A binder for this helix-turn-helix transcriptional regulator from Solirubrobacterales faced a difficult piece of chemistry. The site was crowded with arginine and glutamate, whose charged ends favor water or an opposite charge, while much of the available nonpolar surface lay along their stems. A nanobody had to cover that surface without stranding the charges.

Target sequence: MNAALTPQQALGRAVAERRRTLGLTQEELALRAELHQRWISNVETGRRNPSYSSLRRLARGLTMRTSELVRLAEESDTTSGDG

Starting nanobody: QVQLVETGGGLVQAGGSLRLSCAASGNHGREFLMGWYRQAPGKQRELVAAIRRTGKKYYADSVQGRFTISRDNAKNAVYLQMNSLTPEDTAVYFCNAFITAPRGGPIFEDYWGQGTQVTVSS

Co-folded model of the target and the binder:
Amino acid sequence: MNAALTPQQALGRAVAERRRTLGLTQEELALRAELHQRWISNVETGRRNPSYSSLRRLARGLTMRTSELVRLAEESDTTSGDG
Amino acid sequence: QVQLVETGGGLVQAGGSLRLSCAASGNHGREFLMGWYRQAPGKQRELVAAIRRTGKKYYADSVQGRFTISRDNAKNAVYLQMNSLTPEDTAVYFCNAFITAPRGGPIFEDYWGQGTQVTVSS
């Protein structure tokens, strides 16, 4: 049994995995999203809860809709125990 | 469709200079970020330099101070002036544009040129 991720940790994992699939560094994602690289790092490690506008920028930089990024995060952040 | 054409590559001796050009053609939405990536044999493609439509510039640490990126918004073109070249700069250089599709969807996409070879001999 794995410990459940916090919502911010689940989002961070989804962001990091999508970024790596695209072959982007955190700096490249920051450039695409018009965000700071340190901010991206903090999101990926679960230390920051982005505003909606920042989440939209992040999804834009990841070449995806905001709704799909949230869907990926929710798949990692299931607390239902349906396991 | 957005098409990107790179020119200016070639063979140059170490310490020399080259200037790369990339023109974007076709009908496209708002350009957001254009730049240059490079890929040496057996290595992953890496960002070299990028420039926003506003003129704000970004450089990889390995080229800072030697390379200069610029753009001409009227021509939808970007340029990379490469000075003090070393053999480690040898790679195929790719122009990249990160923009919306011509009809303006919510998703930005990457467009890539075919690449131009830069070879720096010692």
């Amino acid at each position: 049994m794995n410990a459940a991720l916090t919502p911010q940790q689940a989002l961070g994992r989804a962001v990091a995995e999508r970024r790596r699939t695209l072959g982007l560094t955190q700096e490249e994602l920051a450039l695409r999203a018009e965000l700071h690289q340190r901010w991206i790092s903090n999101v990926e490690t679960g230390r920051r809860n982005p505003s909606y506008s920042s989440l939209r920028r992040l999804a834009r930089g990841l070449t995806m809709r905001t709704s799909e990024l949230v869907r990926l995060a929710e798949e990692s952040d299931t607390t239902s125990g349906d396991g | 469709q957005v098409q990107l054409v790179e020119t200016g590559g070639g063979l140059v001796q170490a310490g020399g200079s080259l200037r790369l050009s990339c023109a974007a053609s076709g009908n496209h939405g708002r350009e957001f970020l254009m730049g240059w990536y490079r890929q040496a044999p057996g290595k992953q493609r890496e960002l070299v330099a990028a420039i926003r439509r506003t003129g704000k510039k970004y450089y990889a640490d390995s080229v800072q101070g030697r390379f200069t990126i610029s753009r001409d918004n009227a021509k939808n073109a970007v340029y990379l002036q490469m000075n003090s070249l070393t053999p480690e700069d040898t790679a195929v250089y790719f122009c990249n544009a990160f923009i919306t599709a011509p009809r303006g969807g919510p998703i930005f996409e990457d467009y890539w040129g075919q690449g131009t070879q830069v070879t720096v001999s010692s």

Residues were numbered sequentially along each chain, without an antibody numbering scheme. All structures and binding effects described here were computational predictions, not measurements.

On the target, the site comprised helical residues Glu27, Glu28, Leu31, Arg32, Arg60 and Gly61, with loop residues including Glu34, Thr63, Met64 and Arg65. Every change was made in the nanobody, and each variant was compared with the parent, the best design up to that point.

## Phe98Asn

Phe98Asn, in CDR3, was predicted to bind far worse. The parent's ring lay against target Arg32, Gly61 and Thr63, whereas the variant could not be placed reliably. A small polar amide was probably a poor substitute for that broad nonpolar face.

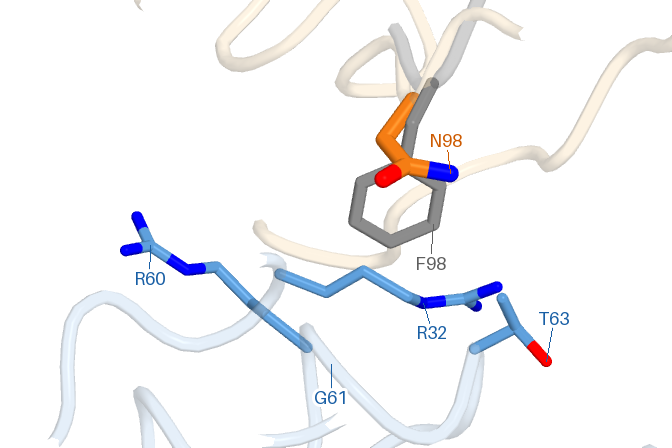
Phe98Asn beside target Arg32, Arg60, Gly61 and Thr63, with the old side chain gray, the new one orange and target residues blue. Dashes in these pictures mark polar contacts in a single prediction; the text goes by what most predictions agree on, which may be fewer bonds.

## Phe98Pro

With Phe98Pro, the modelled interaction got weaker, and the binding pose was again uncertain. Proline, although nonpolar, presumably lacked the reach to replace the ring against target Arg32, and it also restricts the backbone.

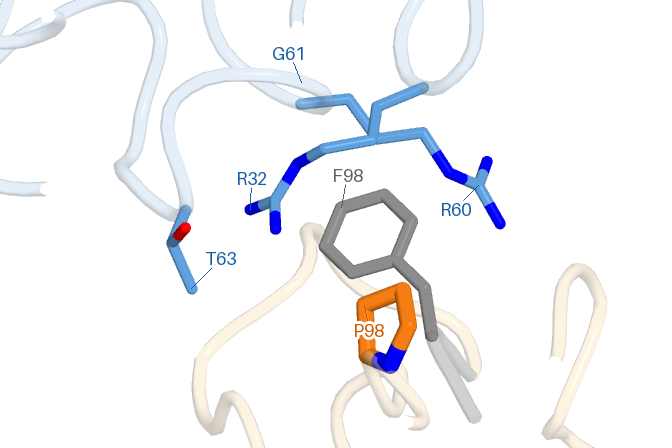
Phe98Pro with target Arg32, Arg60, Gly61 and Thr63.

## Phe98Asp and Ile107Val

Combining Phe98Asp with Ile107Val in CDR3 made predicted binding far weaker, leaving no dependable pose. Aspartate might have paired with target Arg32, but it sacrificed the ring, while valine shortened a side chain resting on target Thr63 and Arg65. Their effects could not be separated.

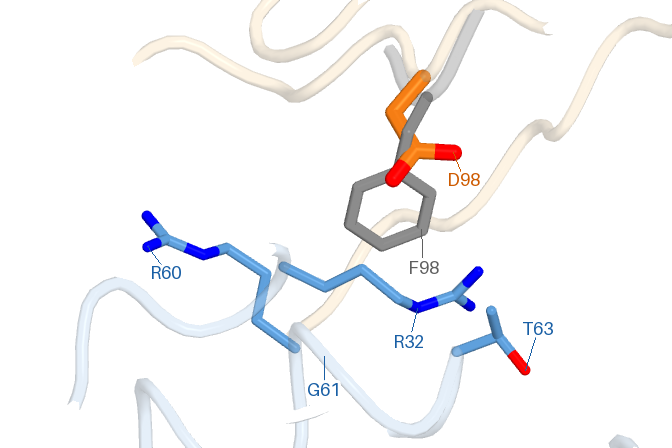
Phe98Asp, overlaid on the parent's pose, with target Arg32, Arg60, Gly61 and Thr63.

## Phe98Ile and Pro106Ile

The variant carrying Phe98Ile and Pro106Ile was predicted to bind worse, and its placement was unresolved. Isoleucine kept position 98 hydrophobic but exchanged a flat ring for a branched chain. The second change removed a proline that met target Arg65 and may have stiffened CDR3.

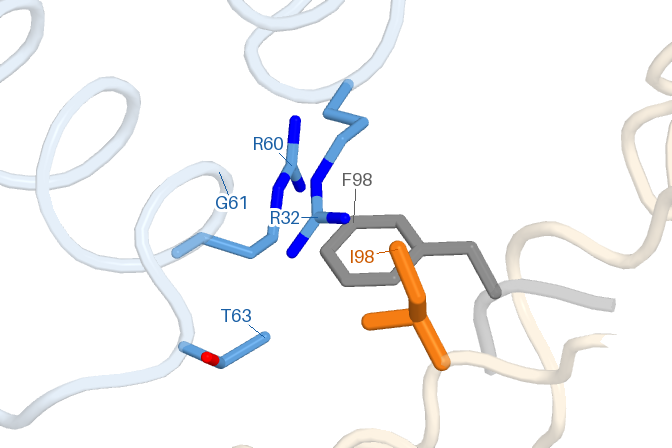
Phe98Ile near target Arg32, Arg60, Gly61 and Thr63.

## Arg52Asn and Phe98Trp

Predicted binding was weaker with Arg52Asn, in CDR2, plus Phe98Trp. The nanobody's Arg52 had formed a salt bridge with target Glu34 and a hydrogen bond to the backbone of target Leu31; the shorter asparagine only grazed Glu34. Tryptophan retained target Arg32 and Gly61 but traded Thr63 for Arg60, and nanobody Leu33 lost contact with target Arg32.

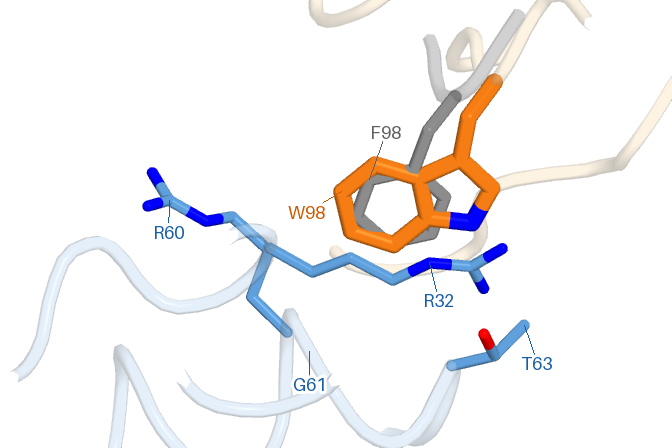
Phe98Trp among target Arg32, Arg60, Gly61 and Thr63.

## Phe98Trp and Ile107Leu

Pairing Phe98Trp with Ile107Leu also weakened the modelled interaction. Tryptophan kept all the phenylalanine's partners and added target Arg60, but leucine lost the isoleucine's hold on target Thr63 and Arg65. Branching may therefore have mattered at position 107, although tryptophan was never tested alone.

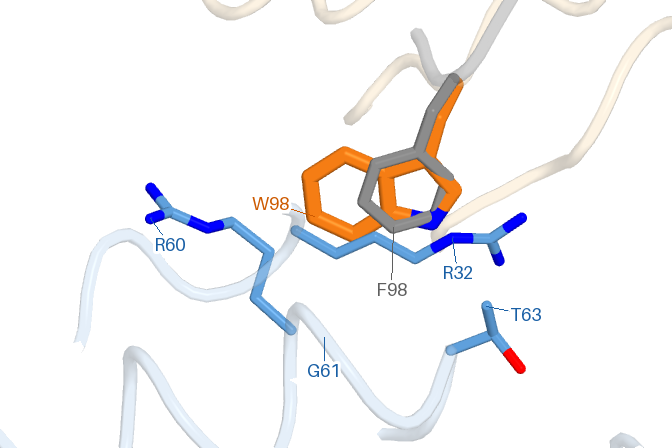
Phe98Trp in this variant, with target Arg32, Arg60, Gly61 and Thr63.

## Asp110Lys

The CDR3 charge reversal Asp110Lys was predicted to bind much worse. Aspartate had formed a salt bridge with target Arg32, and no trustworthy pose emerged with lysine. The likely cause was the replacement of an attraction by two neighboring positive charges.

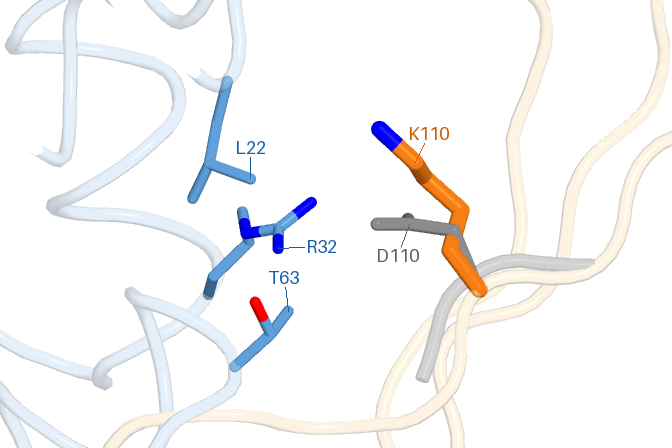
Asp110Lys, superimposed on the parent's pose, with target Leu22, Arg32 and Thr63.

## Phe32Arg and Asp110Leu

Phe32Arg in CDR1, together with Asp110Leu, gave weaker predicted binding. The new arginine formed a salt bridge with target Glu34, replacing the ring's packing against Glu34 and Arg60. Leucine touched target Arg32 but could not balance its charge. The new ion pair apparently did not repay these losses.

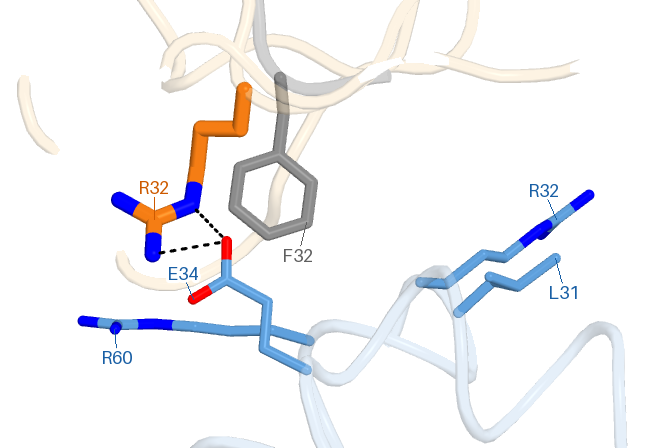
Phe32Arg with target Leu31, Arg32, Glu34 and Arg60.

## Phe108Gln

The modelled interaction got weaker with Phe108Gln in CDR3. Glutamine still lay against target Arg60, although nanobody Phe32 no longer did. An aromatic face can stack on arginine's flat, charged group, and a flexible amide probably made a poorer version of this contact.

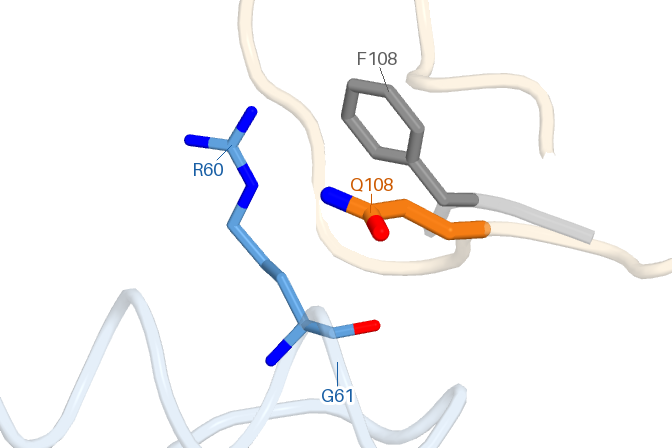
Phe108Gln beside target Arg60 and Gly61.

## Arg52Glu and Pro106Phe

A variant with Arg52Glu and Pro106Phe was predicted to bind worse. Glutamate gave up both of the arginine's polar bonds, merely brushed target Leu31, and may have been repelled by target Glu34. Phenylalanine met target Arg56 where proline had met Arg65. Framework Leu47 gained a backbone hydrogen bond to target Glu28, while nanobody Phe32 left target Arg60.

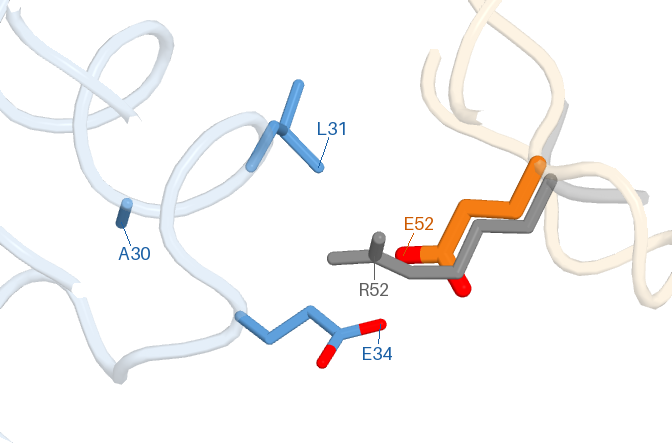
Arg52Glu near target Ala30, Leu31 and Glu34.

## Leu33Tyr and Tyr58Lys

Leu33Tyr in CDR1 and Tyr58Lys in CDR2 jointly weakened predicted binding. The new tyrosine preserved packing on target Leu31 and Arg32, but lysine scarcely reached Leu31, which the old ring had covered. Framework Leu47 switched from target Glu28 to Leu31, and hydrogen bonds from nanobody Tyr37 and Arg52 disappeared, suggesting a wider disturbance.

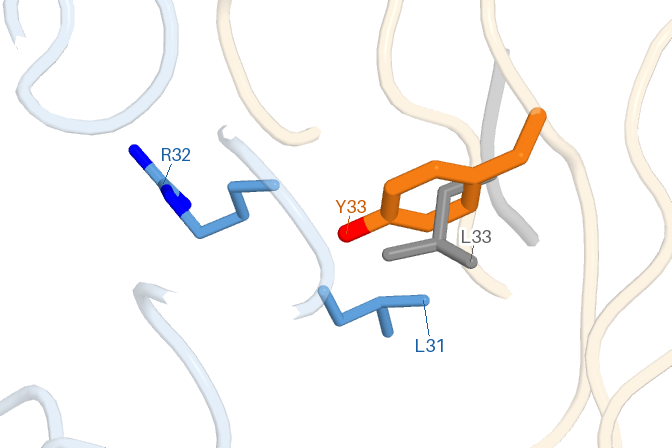
Leu33Tyr against target Leu31 and Arg32.

## Arg52Leu and Phe108Trp

The variant with Arg52Leu and Phe108Trp was predicted to bind better and became the parent. Leucine surrendered the salt bridge and hydrogen bond, only skimming target Leu31 and Glu34. Tryptophan kept the contact with target Arg60, which nanobody Phe32 lost. The larger ring may have covered that arginine better, but neither change was isolated.

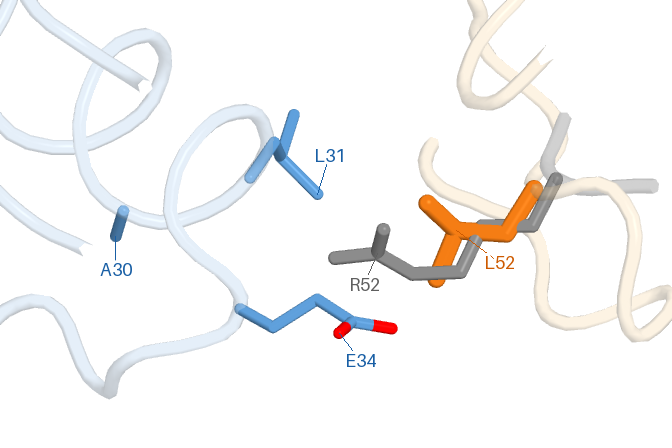
Arg52Leu with target Ala30, Leu31 and Glu34.

## Glu109Tyr

Glu109Tyr, in CDR3, made the modelled interaction stronger and was carried forward with Leu52 and Trp108 in the new parent. Glutamate had made no lasting contact, and tyrosine touched target Thr63 only lightly, while nanobody Phe98 stopped packing there. These contacts hardly explained the gain, which may have reflected a change in loop shape.

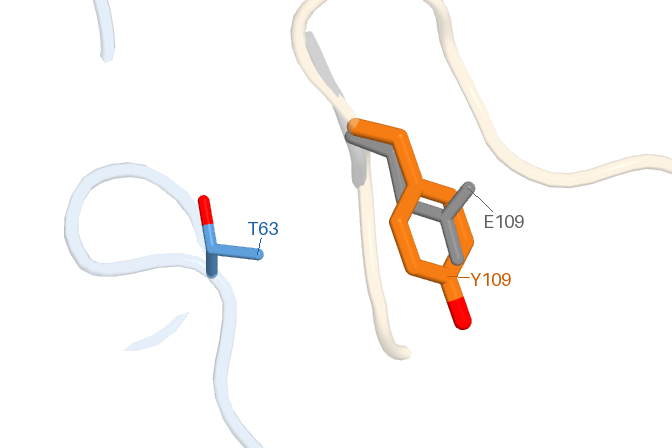
Glu109Tyr beside target Thr63.

## Met34Thr and Lys56Gly

Predicted binding was weaker after Met34Thr in CDR1 and Lys56Gly in CDR2. Neither position consistently touched the target before or after, so contacts offered no explanation. A smaller core residue or a more flexible backbone might have loosened the loops.

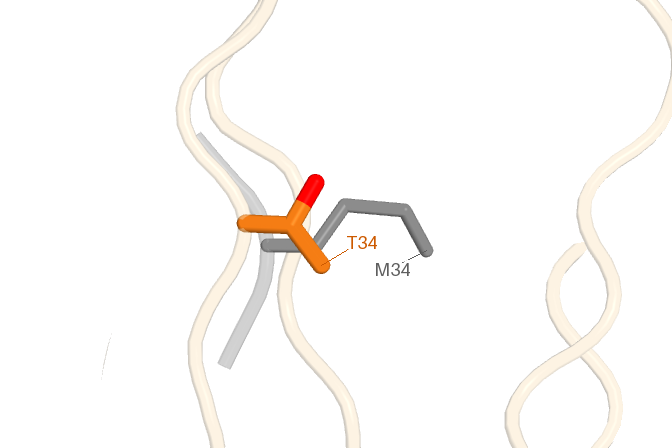
Met34Thr, with no target residue close enough to be drawn.

## Phe98Leu and Gly104Asp

With Phe98Leu and Gly104Asp, both in CDR3, the modelled interaction got far weaker. Leucine still packed on target Arg32, and aspartate glanced off target Arg65, where glycine had made no contact. Nanobody Phe32 and Leu52 gained packing, but Pro106 lost target Arg65, Ile107 lost target Thr63, and Tyr37 lost its hydrogen bond to target Glu28. Either change could have shifted the loop.

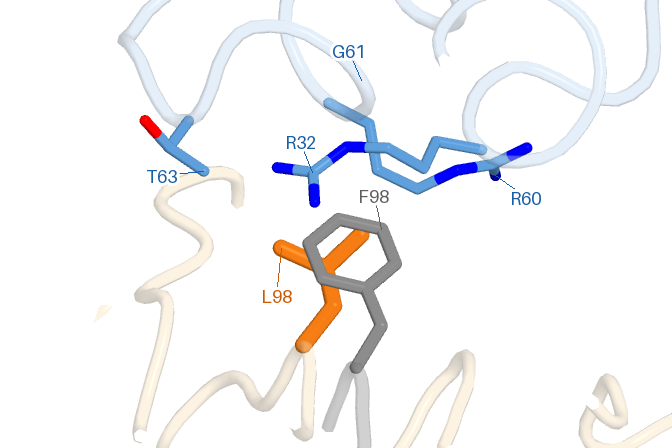
Phe98Leu with target Arg32, Arg60, Gly61 and Thr63.

## Phe32Tyr

Phe32Tyr was predicted to bind worse. The ring still lay against target Arg32 and Glu34, and tyrosine added a hydrogen bond to Glu34, so the contacts did not account for the decline. Stripping water from the hydroxyl and carboxylate possibly cost more than the bond returned.

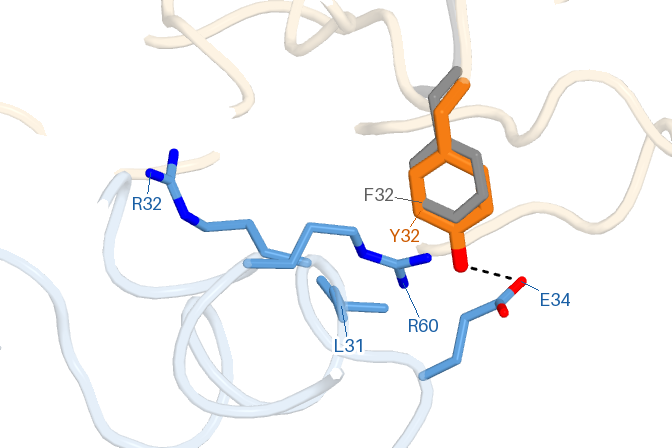
Phe32Tyr among target Leu31, Arg32, Glu34 and Arg60.

## Ile99Val and Pro106Glu

The CDR3 pair Ile99Val and Pro106Glu gave weaker predicted binding. Position 99 remained clear of the target, while glutamate kept the packing on target Arg65 and added hydrogen bonds to target Thr66, including its backbone. Lost proline rigidity or poorer internal packing may have outweighed those bonds.

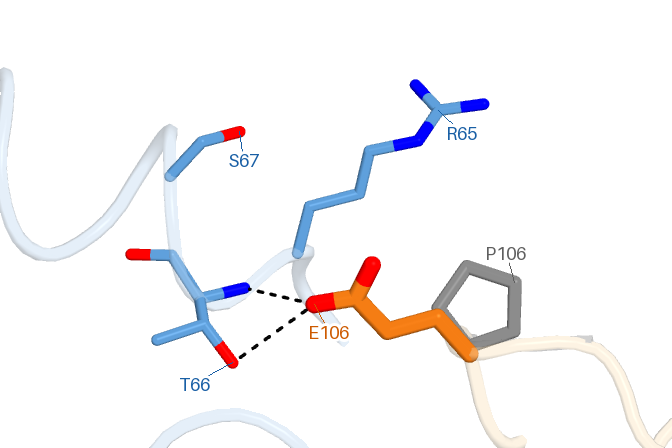
Pro106Glu with target Arg65, Thr66 and Ser67.

## Leu33Lys and Ile107Gln

Leu33Lys with Ile107Gln was predicted to bind far worse, and no reliable pose was found. Leucine had covered target Leu31 and Arg32, and isoleucine had spanned target Thr63, Met64 and Arg65. Both nonpolar contacts received polar replacements, and lysine may also have repelled target Arg32.

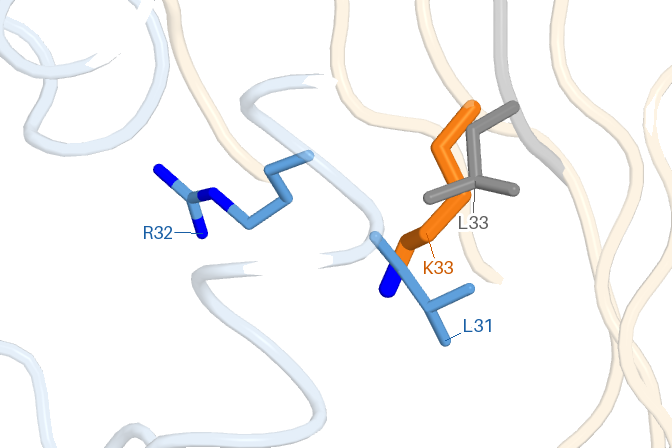
Leu33Lys near target Leu31 and Arg32.

## Gly104Asp and Gly105Pro

Gly104Asp and Gly105Pro made the modelled interaction much weaker. Neither glycine had held the target, nor did the aspartate. Proline reached target Arg65, and nanobody Phe98, Thr100 and Trp108 gained contacts, but Ile107 lost target Thr63, Met64 and Arg65 altogether. The glycines may have permitted a turn that positioned this isoleucine.

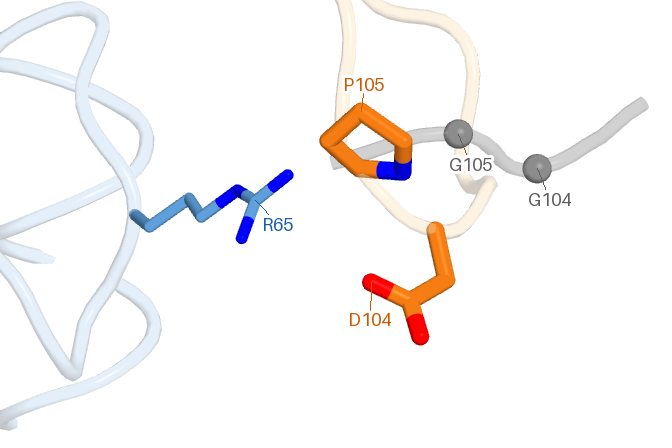
Gly105Pro and Gly104Asp with target Arg65, the parent overlaid on the variant's pose.

## What the target favored

The best design carried Arg52Leu, Phe108Trp and Glu109Tyr. It was predicted to bind far better than the starting nanobody, with moderate confidence in the modelled interface.

Final nanobody: QVQLVETGGGLVQAGGSLRLSCAASGNHGREFLMGWYRQAPGKQRELVAAILRTGKKYYADSVQGRFTISRDNAKNAVYLQMNSLTPEDTAVYFCNAFITAPRGGPIWYDYWGQGTQVTVSS

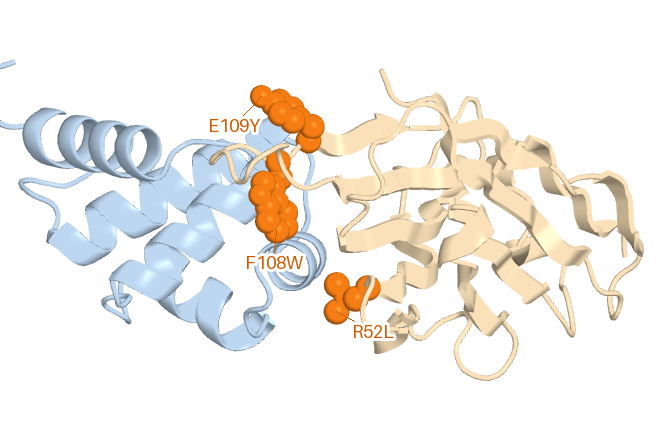
The final complex, with the target pale blue, the nanobody pale orange and side chains differing from the start as orange spheres.

The predictions favored surrounding target Arg32 with nonpolar side chains and one opposite charge: nanobody Phe32, Leu33 and Phe98 packed against it, and Asp110 supplied the salt bridge. Target Arg60 suited an aromatic residue at nanobody position 108, finally a tryptophan that also made a backbone hydrogen bond to target Thr63. Nanobody Ile107 covered the target's Thr63 to Arg65 loop, assisted by Pro106 at Arg65. Elsewhere, nanobody Leu33 and Tyr58 covered target Leu31, Tyr58 hydrogen-bonded to target Glu27, and framework Tyr37 and Leu47 held target Glu28. Leu52 and Tyr109 belonged to the favored combination despite little direct contact.

The predictions disfavored a positive charge at nanobody position 110, an amide at 108, and every variant that replaced Phe98 or Ile107. Both variants that altered Gly104 also fared poorly, although always alongside another change. Extra hydrogen bonds or salt bridges were no guarantee of stronger predicted binding, and the results favored preserving the nonpolar packing around the target's arginines.